The binder covered a surface of a bacterial Uma2 family endonuclease made of two short helical stretches and their neighboring loops. Aromatic and aliphatic side chains lay there among exposed backbone groups and a few positive charges. The structures described here, and every gain, loss or tie, were computed estimates rather than measurements.

Target sequence: MDLLIDTLYASWSGPTAHRPFMAMANVALYFALRQQPLVPDVLISLDVEPPADVWKKENRSYFIWEYGKPPDVVVEIVSNRKGQELGYKLNQYARLGIAYYIVYDPTRLLSNKTLHVYTWKDARYQESKKTWLPAVELGVTLWTGAYRGMEATWLRWQDEAGHLLLTGQERAAVAEGRAEVAEERAEVAEEQAALERERAERLAAQLRALGVEPE

Starting binder sequence: QDFEDFLFDAYPLWFRIVKALREGRPPDLDEFFEEFKDIYKRFLRNGGFSPEDREDFFLLLKLMFKFLEKNFPGHRDFFEDFFEEFEELRRQ

Predicted structure:
């Protein structure tokens, strides 16, 4: 959950035209005043203004009427057989018109697949073989590696070219590597310039020795 | 359950109106009210609002109106017209 949120805020400016977005983990999604909420592991909503005080407990919920729209993406990560991510929850999210519903089931508790991507069409979800989500300009993929000291296979966001959206630490490592390359290229360029200056000075000295003065 | 079914049927109409406003387009009020009246009449034939659900629905309308005032201050008349139409339907 944290990896999916952290990379968005570290490396994503929203879809085309840098539309505002809000991404939240493990917060209640309310569509009626006296009902049990749905609690997706991750939601993303475009074109919404985050609450002024995100630290308050009441601001850690998504009330559909207060934002004037459902979330655009919901992600559920399966941890047991009782969550009904492919049953009750799938039906409820479809009724809300949430454009993309992603289910990551790393131990295949609910099906023979680890990743399900559902696209909303004609008031129903249809399972897609594509992992690119055009309406939000994000893709999903699986990545094996260490995050906060834990080695696992993680669900991650990617851009259209298939590059992972990076954590802040990953971005810093990339920037450090680029700075090292640029410094190496600058050193080579300075060496070449020095060689050219030496050559020009040698030529000038030769001309002076022959009695040719540039005056 | 029946009230939840009503809300699930009605919310897409609301979301479509908000989407039009966000995009700077005039919302289609006639289409909205025609579709809403069909949903509302079906709900009434199926037993209608309990007192508690009726109170909840009015609270939701007020919260939606506050959302509109905050985000689209030039469209207040739209929700006043909707509220009047809804009150008339309630009395039938």
């Amino acid at each position: 959950m944290d990896l999916l949120i952290d990379t968005l805020y570290a490396s994503w400016s929203g879809p085309t035209a840098h539309r505002p977005f809000m991404a939240m983990a493990n917060v209640a999604l309310y569509f009626a005043l006296r009902q049990q909420p749905l609690v997706p592991d991750v939601l993303i909503s475009l074109d919404v203004e985050p609450p002024a005080d995100v630290w308050k407990k009441e601001n850690r919920s998504y009330f559909i009427w207060e934002y004037g729209k459902p979330p655009d993406v919901v992600v559920e990560i399966v941890s047991n057989r009782k969550g009904q991510e492919l049953g009750y929850k799938l039906n409820q999210y479809a009724r809300l018109g949430i454009a993309y519903y992603i289910v990551y089931d790393p131990t295949r508790l609910l099906s023979n697949k680890t990743l399900h991507v559902y696209t909303w069409k004609d008031a129903r979800y249809q399972e897609s073989k594509k992992t690119w989500l055009p309406a939000v300009e994000l893709g999903v993929t699986l990545w094996t590696g260490a995050y906060r000291g834990m080695e696992a296979t993680w669900l991650r966001w990617q851009d259209e070219a298939g590059h992972l959206l990076l954590t802040g630490q990953e971005r810093a490592a990339v920037a450090e590597g680029r700075a090292e390359v640029a410094e190496e290229r600058a050193e080579v360029a300075e060496e070449q310039a020095a060689l050219e200056r030496e050559r020009a000075e040698r030529l000038a000295a030769q001309l002076r020795a022959l009695g040719v003065e540039p005056e | 359950q029946d009230f939840e079914d009503f809300l699930f049927d009605a919310y897409p109409l609301w979301f479509r109106i908000v989407k039009a406003l966000r995009e700077g387009r005039p919302p289609d009020l006639d289409e909205f009210f025609e579709e809403f009246k069909d949903i509302y009449k079906r709900f009434l034939r199926n037993g209608g609002f309990s007192p508690e659900d009726r109170e909840d629905f009015f609270l939701l309308l007020k919260l939606m109106f506050k959302f509109l005032e905050k985000n689209f201050p030039g469209h207040r008349d739209f929700f006043e017209d909707f509220f009047e139409e809804f009150e008339e339907l309630r009395r039938q």

The 92-residue minibinder met the target with its first and third helices. Every mutation was made in the binder, and each mutant was compared with the reference, the best design up to that point.

## Mutant 1: positions 64 and 67

Met64→His and Phe67→Thr altered helix 3, where the methionine had rested on target Trp65 and the phenylalanine on target Glu66, Tyr67 and Gly68. By the model, this mutant was more likely to bind, and it became the reference. His64 touched target Ile64 as well as Trp65, while Thr67 hydrogen-bonded to the Trp65 backbone. A small hydroxyl-bearing side chain may suit that exposed backbone, although neither mutation was tested alone.

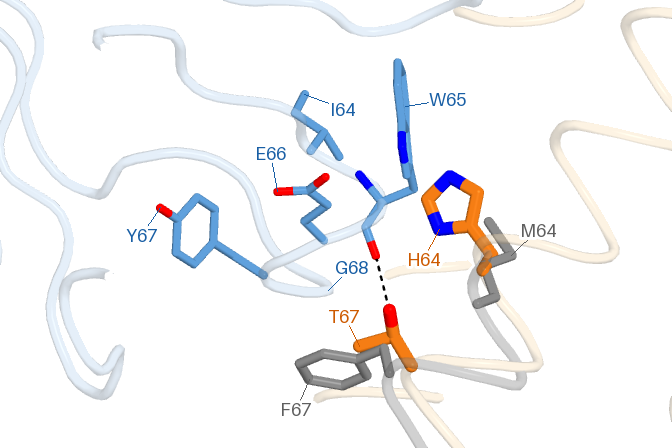
Phe67→Thr and Met64→His beside target Ile64, Trp65 and Tyr67, with old side chains in gray, new ones in orange and target residues in blue. Only one of the repeated predictions is pictured each time, with dashes for its possible hydrogen bonds; a bond that most other predictions lack is treated as absent in the text.

## Mutant 2: positions 8 and 11

Phe8→Asp and Tyr11→Ile replaced two rings on helix 1. Phe8 had contacted target Phe31, Gln92, Arg95 and Leu96; Tyr11 had touched target Phe31, Ile64 and Leu96 and hydrogen-bonded to the Phe31 backbone. The predicted effect was strongly negative. The model could no longer place the binder reliably, plausibly because both rings were gone and a charge faced a largely nonpolar patch.

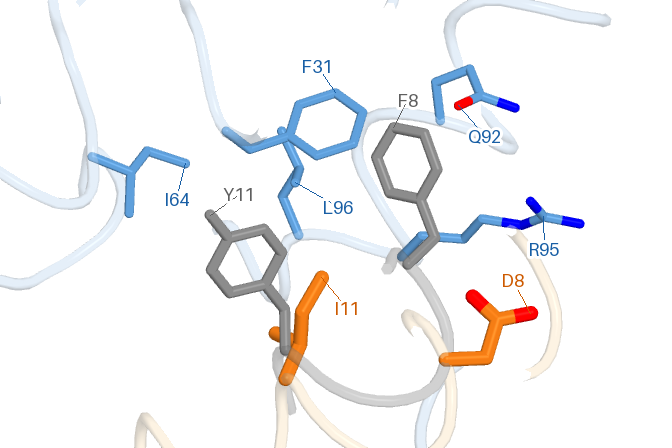
Phe8→Asp and Tyr11→Ile near target Phe31, Ile64, Arg95 and Leu96.

## Mutant 3: positions 4 and 18

Glu4→Trp changed a residue lying against target Phe31, and Val18→Asn one that grazed target Gly68. The pair was far inferior by the score. Trp4 lay on target Ala32 and Gln35, and Asn18 hydrogen-bonded to the Gly68 backbone, but binder Tyr11, Asp56 and Leu60 each lost a contact. Those losses may have outweighed the additions.

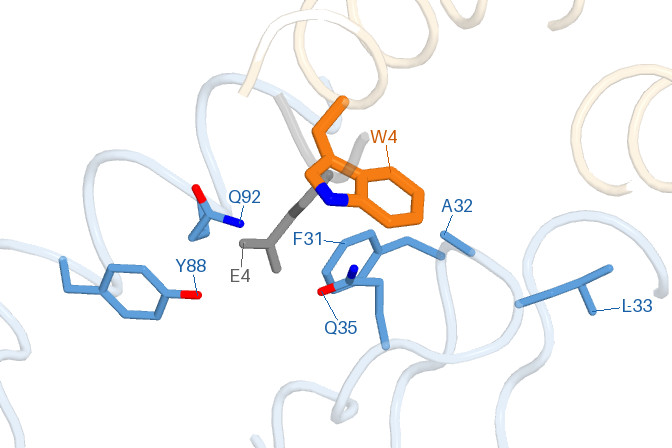
Glu4→Trp near target Phe31, Ala32 and Gln35.

## Mutant 4: position 12

Pro12→Gln replaced a helix 1 proline that only brushed target Arg95. The predicted effect was positive, and the mutant became the reference. Gln12 made just glancing contact with target Arg95 and Ala123, which explained little. Proline cannot donate a helical backbone hydrogen bond, so its removal may have steadied the helix.

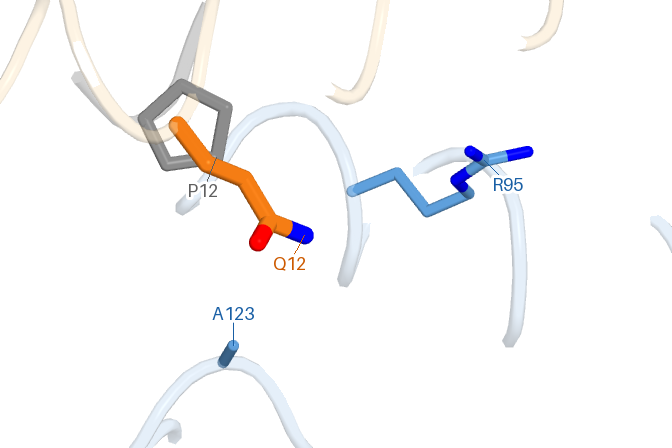
Pro12→Gln beside target Arg95 and Ala123.

## Mutant 5: position 8

Phe8→Trp enlarged the ring nestled among target Phe31, Gln92, Arg95 and Leu96. This design was much less likely to bind, by the model. Trp8 kept all four neighbors, but binder Asp5 lost a backbone hydrogen bond with target Arg95. The contacts hardly accounted for so large a drop; perhaps the bulkier ring fitted poorly.

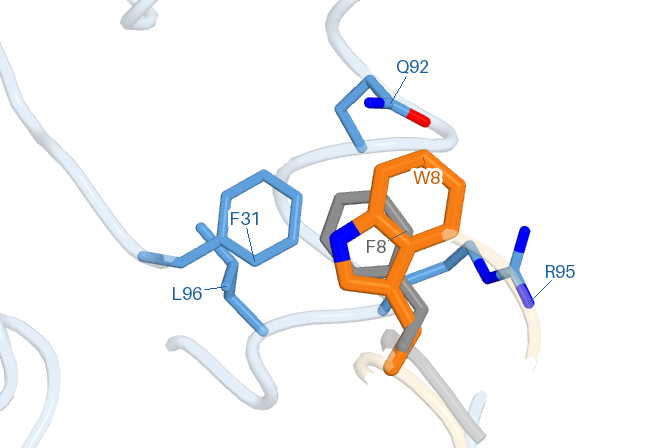
Phe8→Trp among target Phe31, Gln92, Arg95 and Leu96.

## Mutant 6: positions 11, 34 and 71

Tyr11→Leu came with Glu34→Arg and Asn71→Lys. Tyr11 had touched target Phe31 and Ile64 and bonded to the Phe31 backbone, Glu34 had no stable partner, and Asn71 skimmed target Tyr67. By the score, the mutant was inferior. Lys71 gained a hydrogen bond to the Tyr67 backbone and binder Arg34 remained unengaged, while Leu11 scarcely reached target Phe31 and Leu96. Binder Asp5 and Asp9 also lost polar links to target Arg95. The missing tyrosine was a likely, though unisolated, cause.

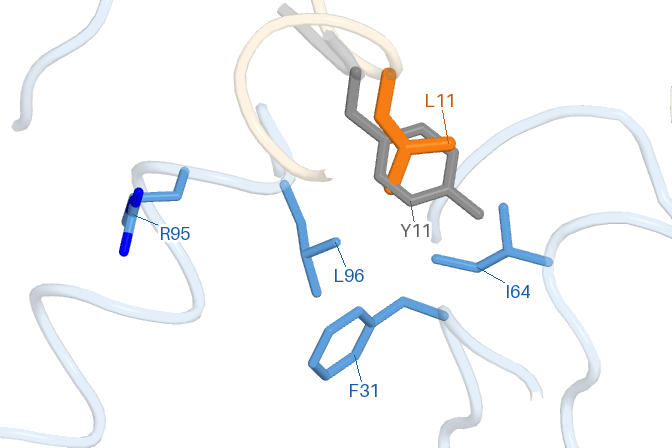
Tyr11→Leu near target Phe31, Ile64 and Leu96.

## Mutant 7: positions 3 and 18

Phe3→Tyr and Val18→Tyr changed residues in light contact with target Gln35 and Gly68, respectively. The predicted effect was neutral, so the reference stayed. Tyr3 remained peripheral and Tyr18 lay against target Lys69. Elsewhere, new contacts with target Gly68 came with losses at target Phe31, Leu33 and Ile64, which may have canceled any benefit.

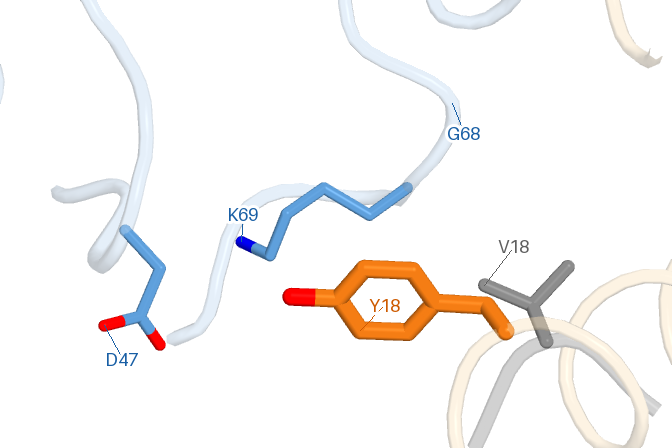
Val18→Tyr beside target Gly68 and Lys69.

## Mutant 8: position 63

Leu63→Phe put a ring where leucine had leaned on target Trp65. The model judged binding about as likely as before, and the mutation was not kept. Phe63 retained Trp65 and added target Leu33, suggesting that this site had room for a larger nonpolar group but little need of one.

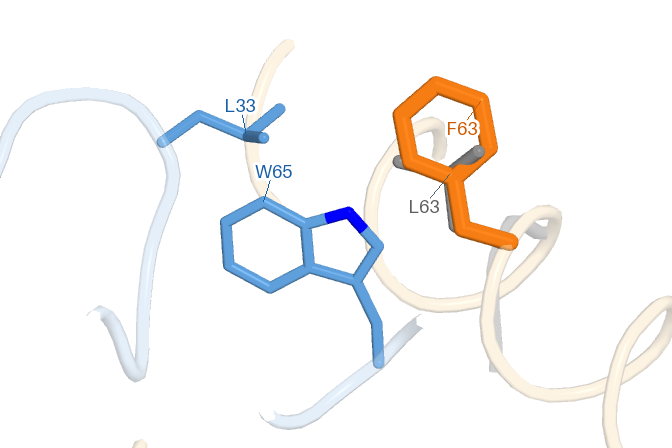
Leu63→Phe beside target Leu33 and Trp65.

## Mutant 9: position 60

Leu60→Ile reshaped a side chain that spanned target Ala32, Leu33 and Trp65. Here the predicted effect was negative. Ile60 held the first two but lost Trp65. Isoleucine branches closer to the backbone than leucine, which probably left it the wrong shape to reach the tryptophan.

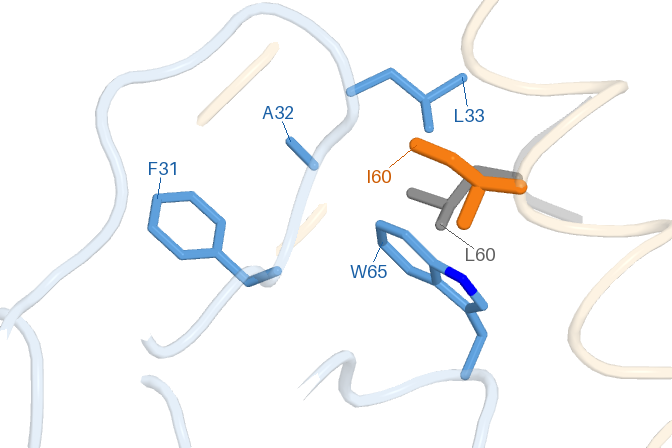
Leu60→Ile near target Ala32, Leu33 and Trp65.

## Mutant 10: positions 8 and 56

Phe8→Thr removed the ring from the target's Phe31, Gln92, Arg95 and Leu96 cluster. Asp56→Gly removed a side chain that had touched target Leu33 and Arg34 and formed a salt bridge with the latter. The result was far inferior by the score, and no dependable binding arrangement emerged. Lost packing, the lost charge pair and glycine's tendency to loosen helices could all have contributed.

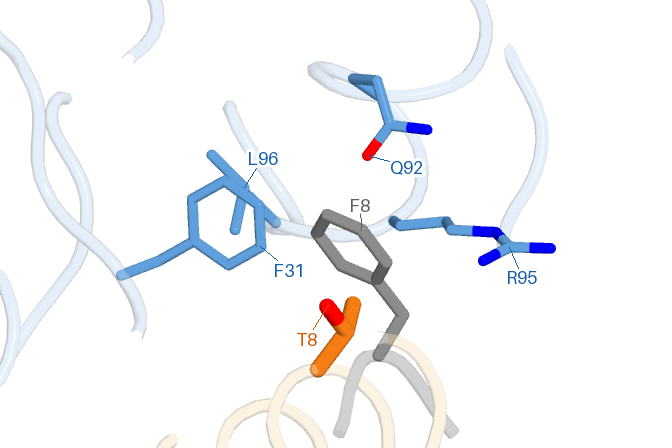
Phe8→Thr among target Phe31, Gln92, Arg95 and Leu96.

## Mutant 11: positions 18, 38 and 52

Val18→Tyr was combined with Asp38→Arg and Glu52→Gln. The valine had grazed target Gly68, and neither acidic residue had a lasting target contact. By the model, binding was more likely, and all three mutations entered the reference. Tyr18 covered target Lys69 and Pro70, Gln52 brushed target Arg34, and Arg38 found no partner. Binder Leu7 also gained target Phe31, Ala32 and Gln35, although some polar links to target Arg95 disappeared. Broader packing may have helped, but Tyr18 had also appeared in the neutral mutant 7 and could not take sole credit.

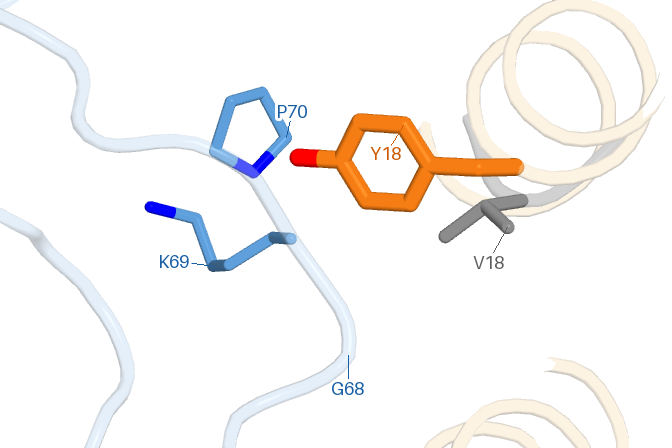
Val18→Tyr beside target Gly68, Lys69 and Pro70.

## Mutant 12: position 11

Tyr11→Ser shortened a residue that now touched target Phe31, Ile64 and Leu96 and hydrogen-bonded to the Leu96 backbone. The predicted effect was large and negative. Ser11 kept only Phe31, the binder shifted, and its Trp14 lost target Ile64 and Gly68. A hydroxyl alone apparently could not replace the ring's reach and bulk, consistent with the earlier isoleucine and leucine mutants.

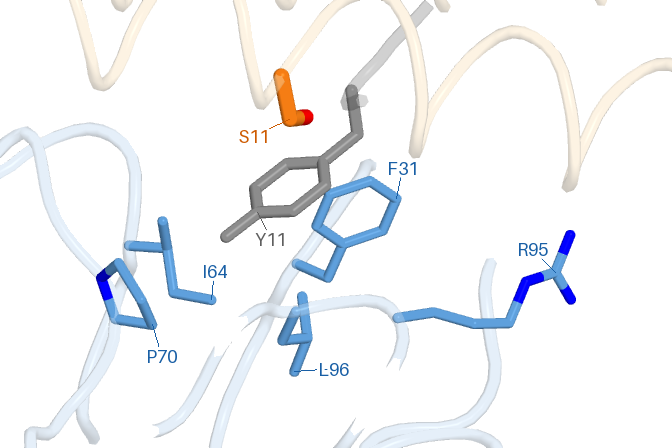
Tyr11→Ser near target Phe31, Ile64 and Leu96.

## Mutant 13: positions 64 and 68

His64→Leu and Leu68→Gly changed binder residues that had rested on target Trp65 and skimmed target Gly68, respectively. The score rated this design far inferior. Leu64 still met Trp65, but the new glycine had no stable contact, and the binder moved, with its Leu7 leaving target Phe31 and Gln35. Glycine may have weakened helix 3, though the histidine's loss could also have mattered.

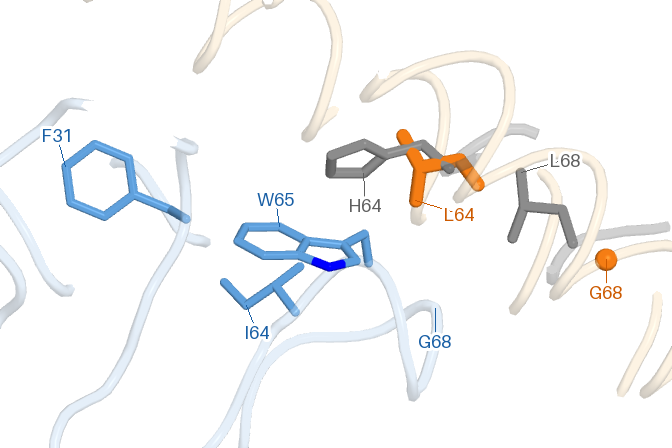
His64→Leu and Leu68→Gly near target Ile64, Trp65 and Gly68.

## Mutant 14: position 18

Tyr18→Phe removed just the hydroxyl from the ring lying on target Lys69 and Pro70. The mutant was less likely to bind, by the model. Phe18 settled on target Tyr67 and Gly68 instead, while binder Leu7 lost contacts and Tyr11 switched backbone partners. No hydrogen bond to the target had been seen for Tyr18, so its hydroxyl may simply have influenced where the ring sat.

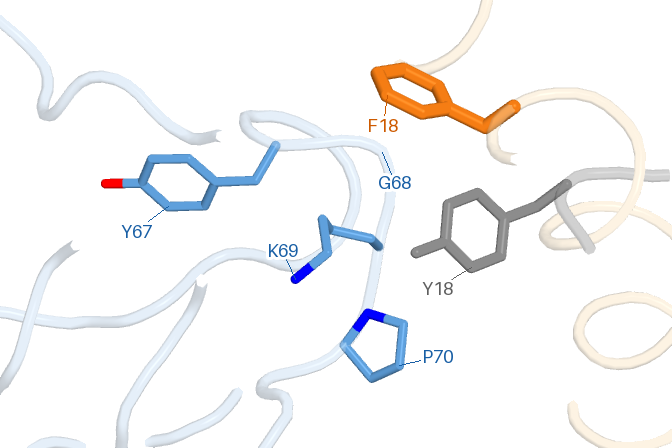
Tyr18→Phe beside target Tyr67, Gly68, Lys69 and Pro70.

## Mutant 15: positions 12, 64 and 67

Gln12→Pro, His64→Met and Thr67→Phe restored three starting residues. Gln12 had by now hydrogen-bonded to the target's Arg95 backbone, His64 rested on target Trp65, and Thr67 bonded to the Trp65 backbone while touching target Gly68. The predicted effect was sharply negative. The binder shifted: Pro12 lost contact, Met64 scarcely met Trp65, and Phe67 lay on target Tyr67 and Gly68. Losing both hydrogen bonds and returning proline to a helix offered a plausible explanation.

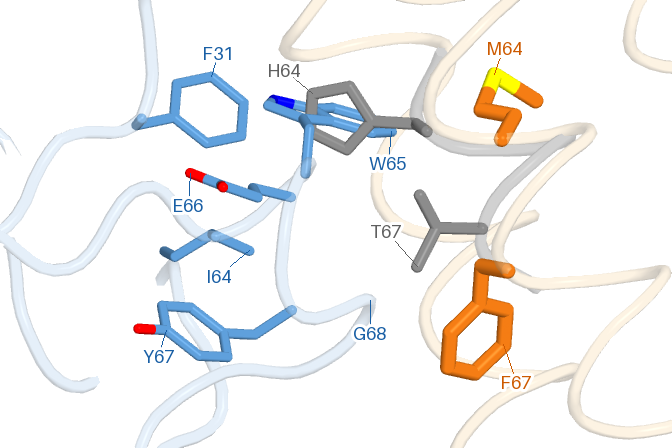
Thr67→Phe and His64→Met near target Trp65, Tyr67 and Gly68.

## The resulting design

Mutant 11 was the overall best, carrying Pro12→Gln, Val18→Tyr, Asp38→Arg, Glu52→Gln, Met64→His and Phe67→Thr. It was far superior to the start by the score, and its interface was predicted with confidence.

Final binder sequence: QDFEDFLFDAYQLWFRIYKALREGRPPDLDEFFEEFKRIYKRFLRNGGFSPQDREDFFLLLKLHFKTLEKNFPGHRDFFEDFFEEFEELRRQ

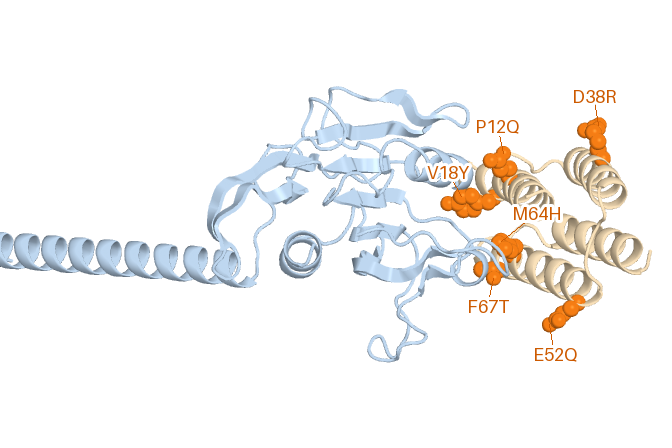
The final complex, with the target in pale blue, the binder in pale orange and side chains differing from the start as orange spheres.

On helix 1, the predictions favored phenylalanine at position 8 and tyrosine at 11 against the target patch around Phe31 and Leu96. Binder Leu7, Trp14 and Phe15 extended that packing. Glutamine was preferred to proline at 12, and tyrosine to phenylalanine at 18, beside target Lys69 and Pro70.

On helix 3, they favored leucine at 60, leucine or phenylalanine at 63, and the His64 and Thr67 pair around target Trp65 and its backbone. Aspartates at binder positions 5, 53 and 56 complemented target Arg95 and Arg34, though their individual value was untested.

The predictions argued against tryptophan at 8, smaller residues at 8 or 11, and isoleucine at 60, and both mutants that put glycine into helix 3 fared badly. Matching side-chain shape to the surface appeared to matter more than adding bulk.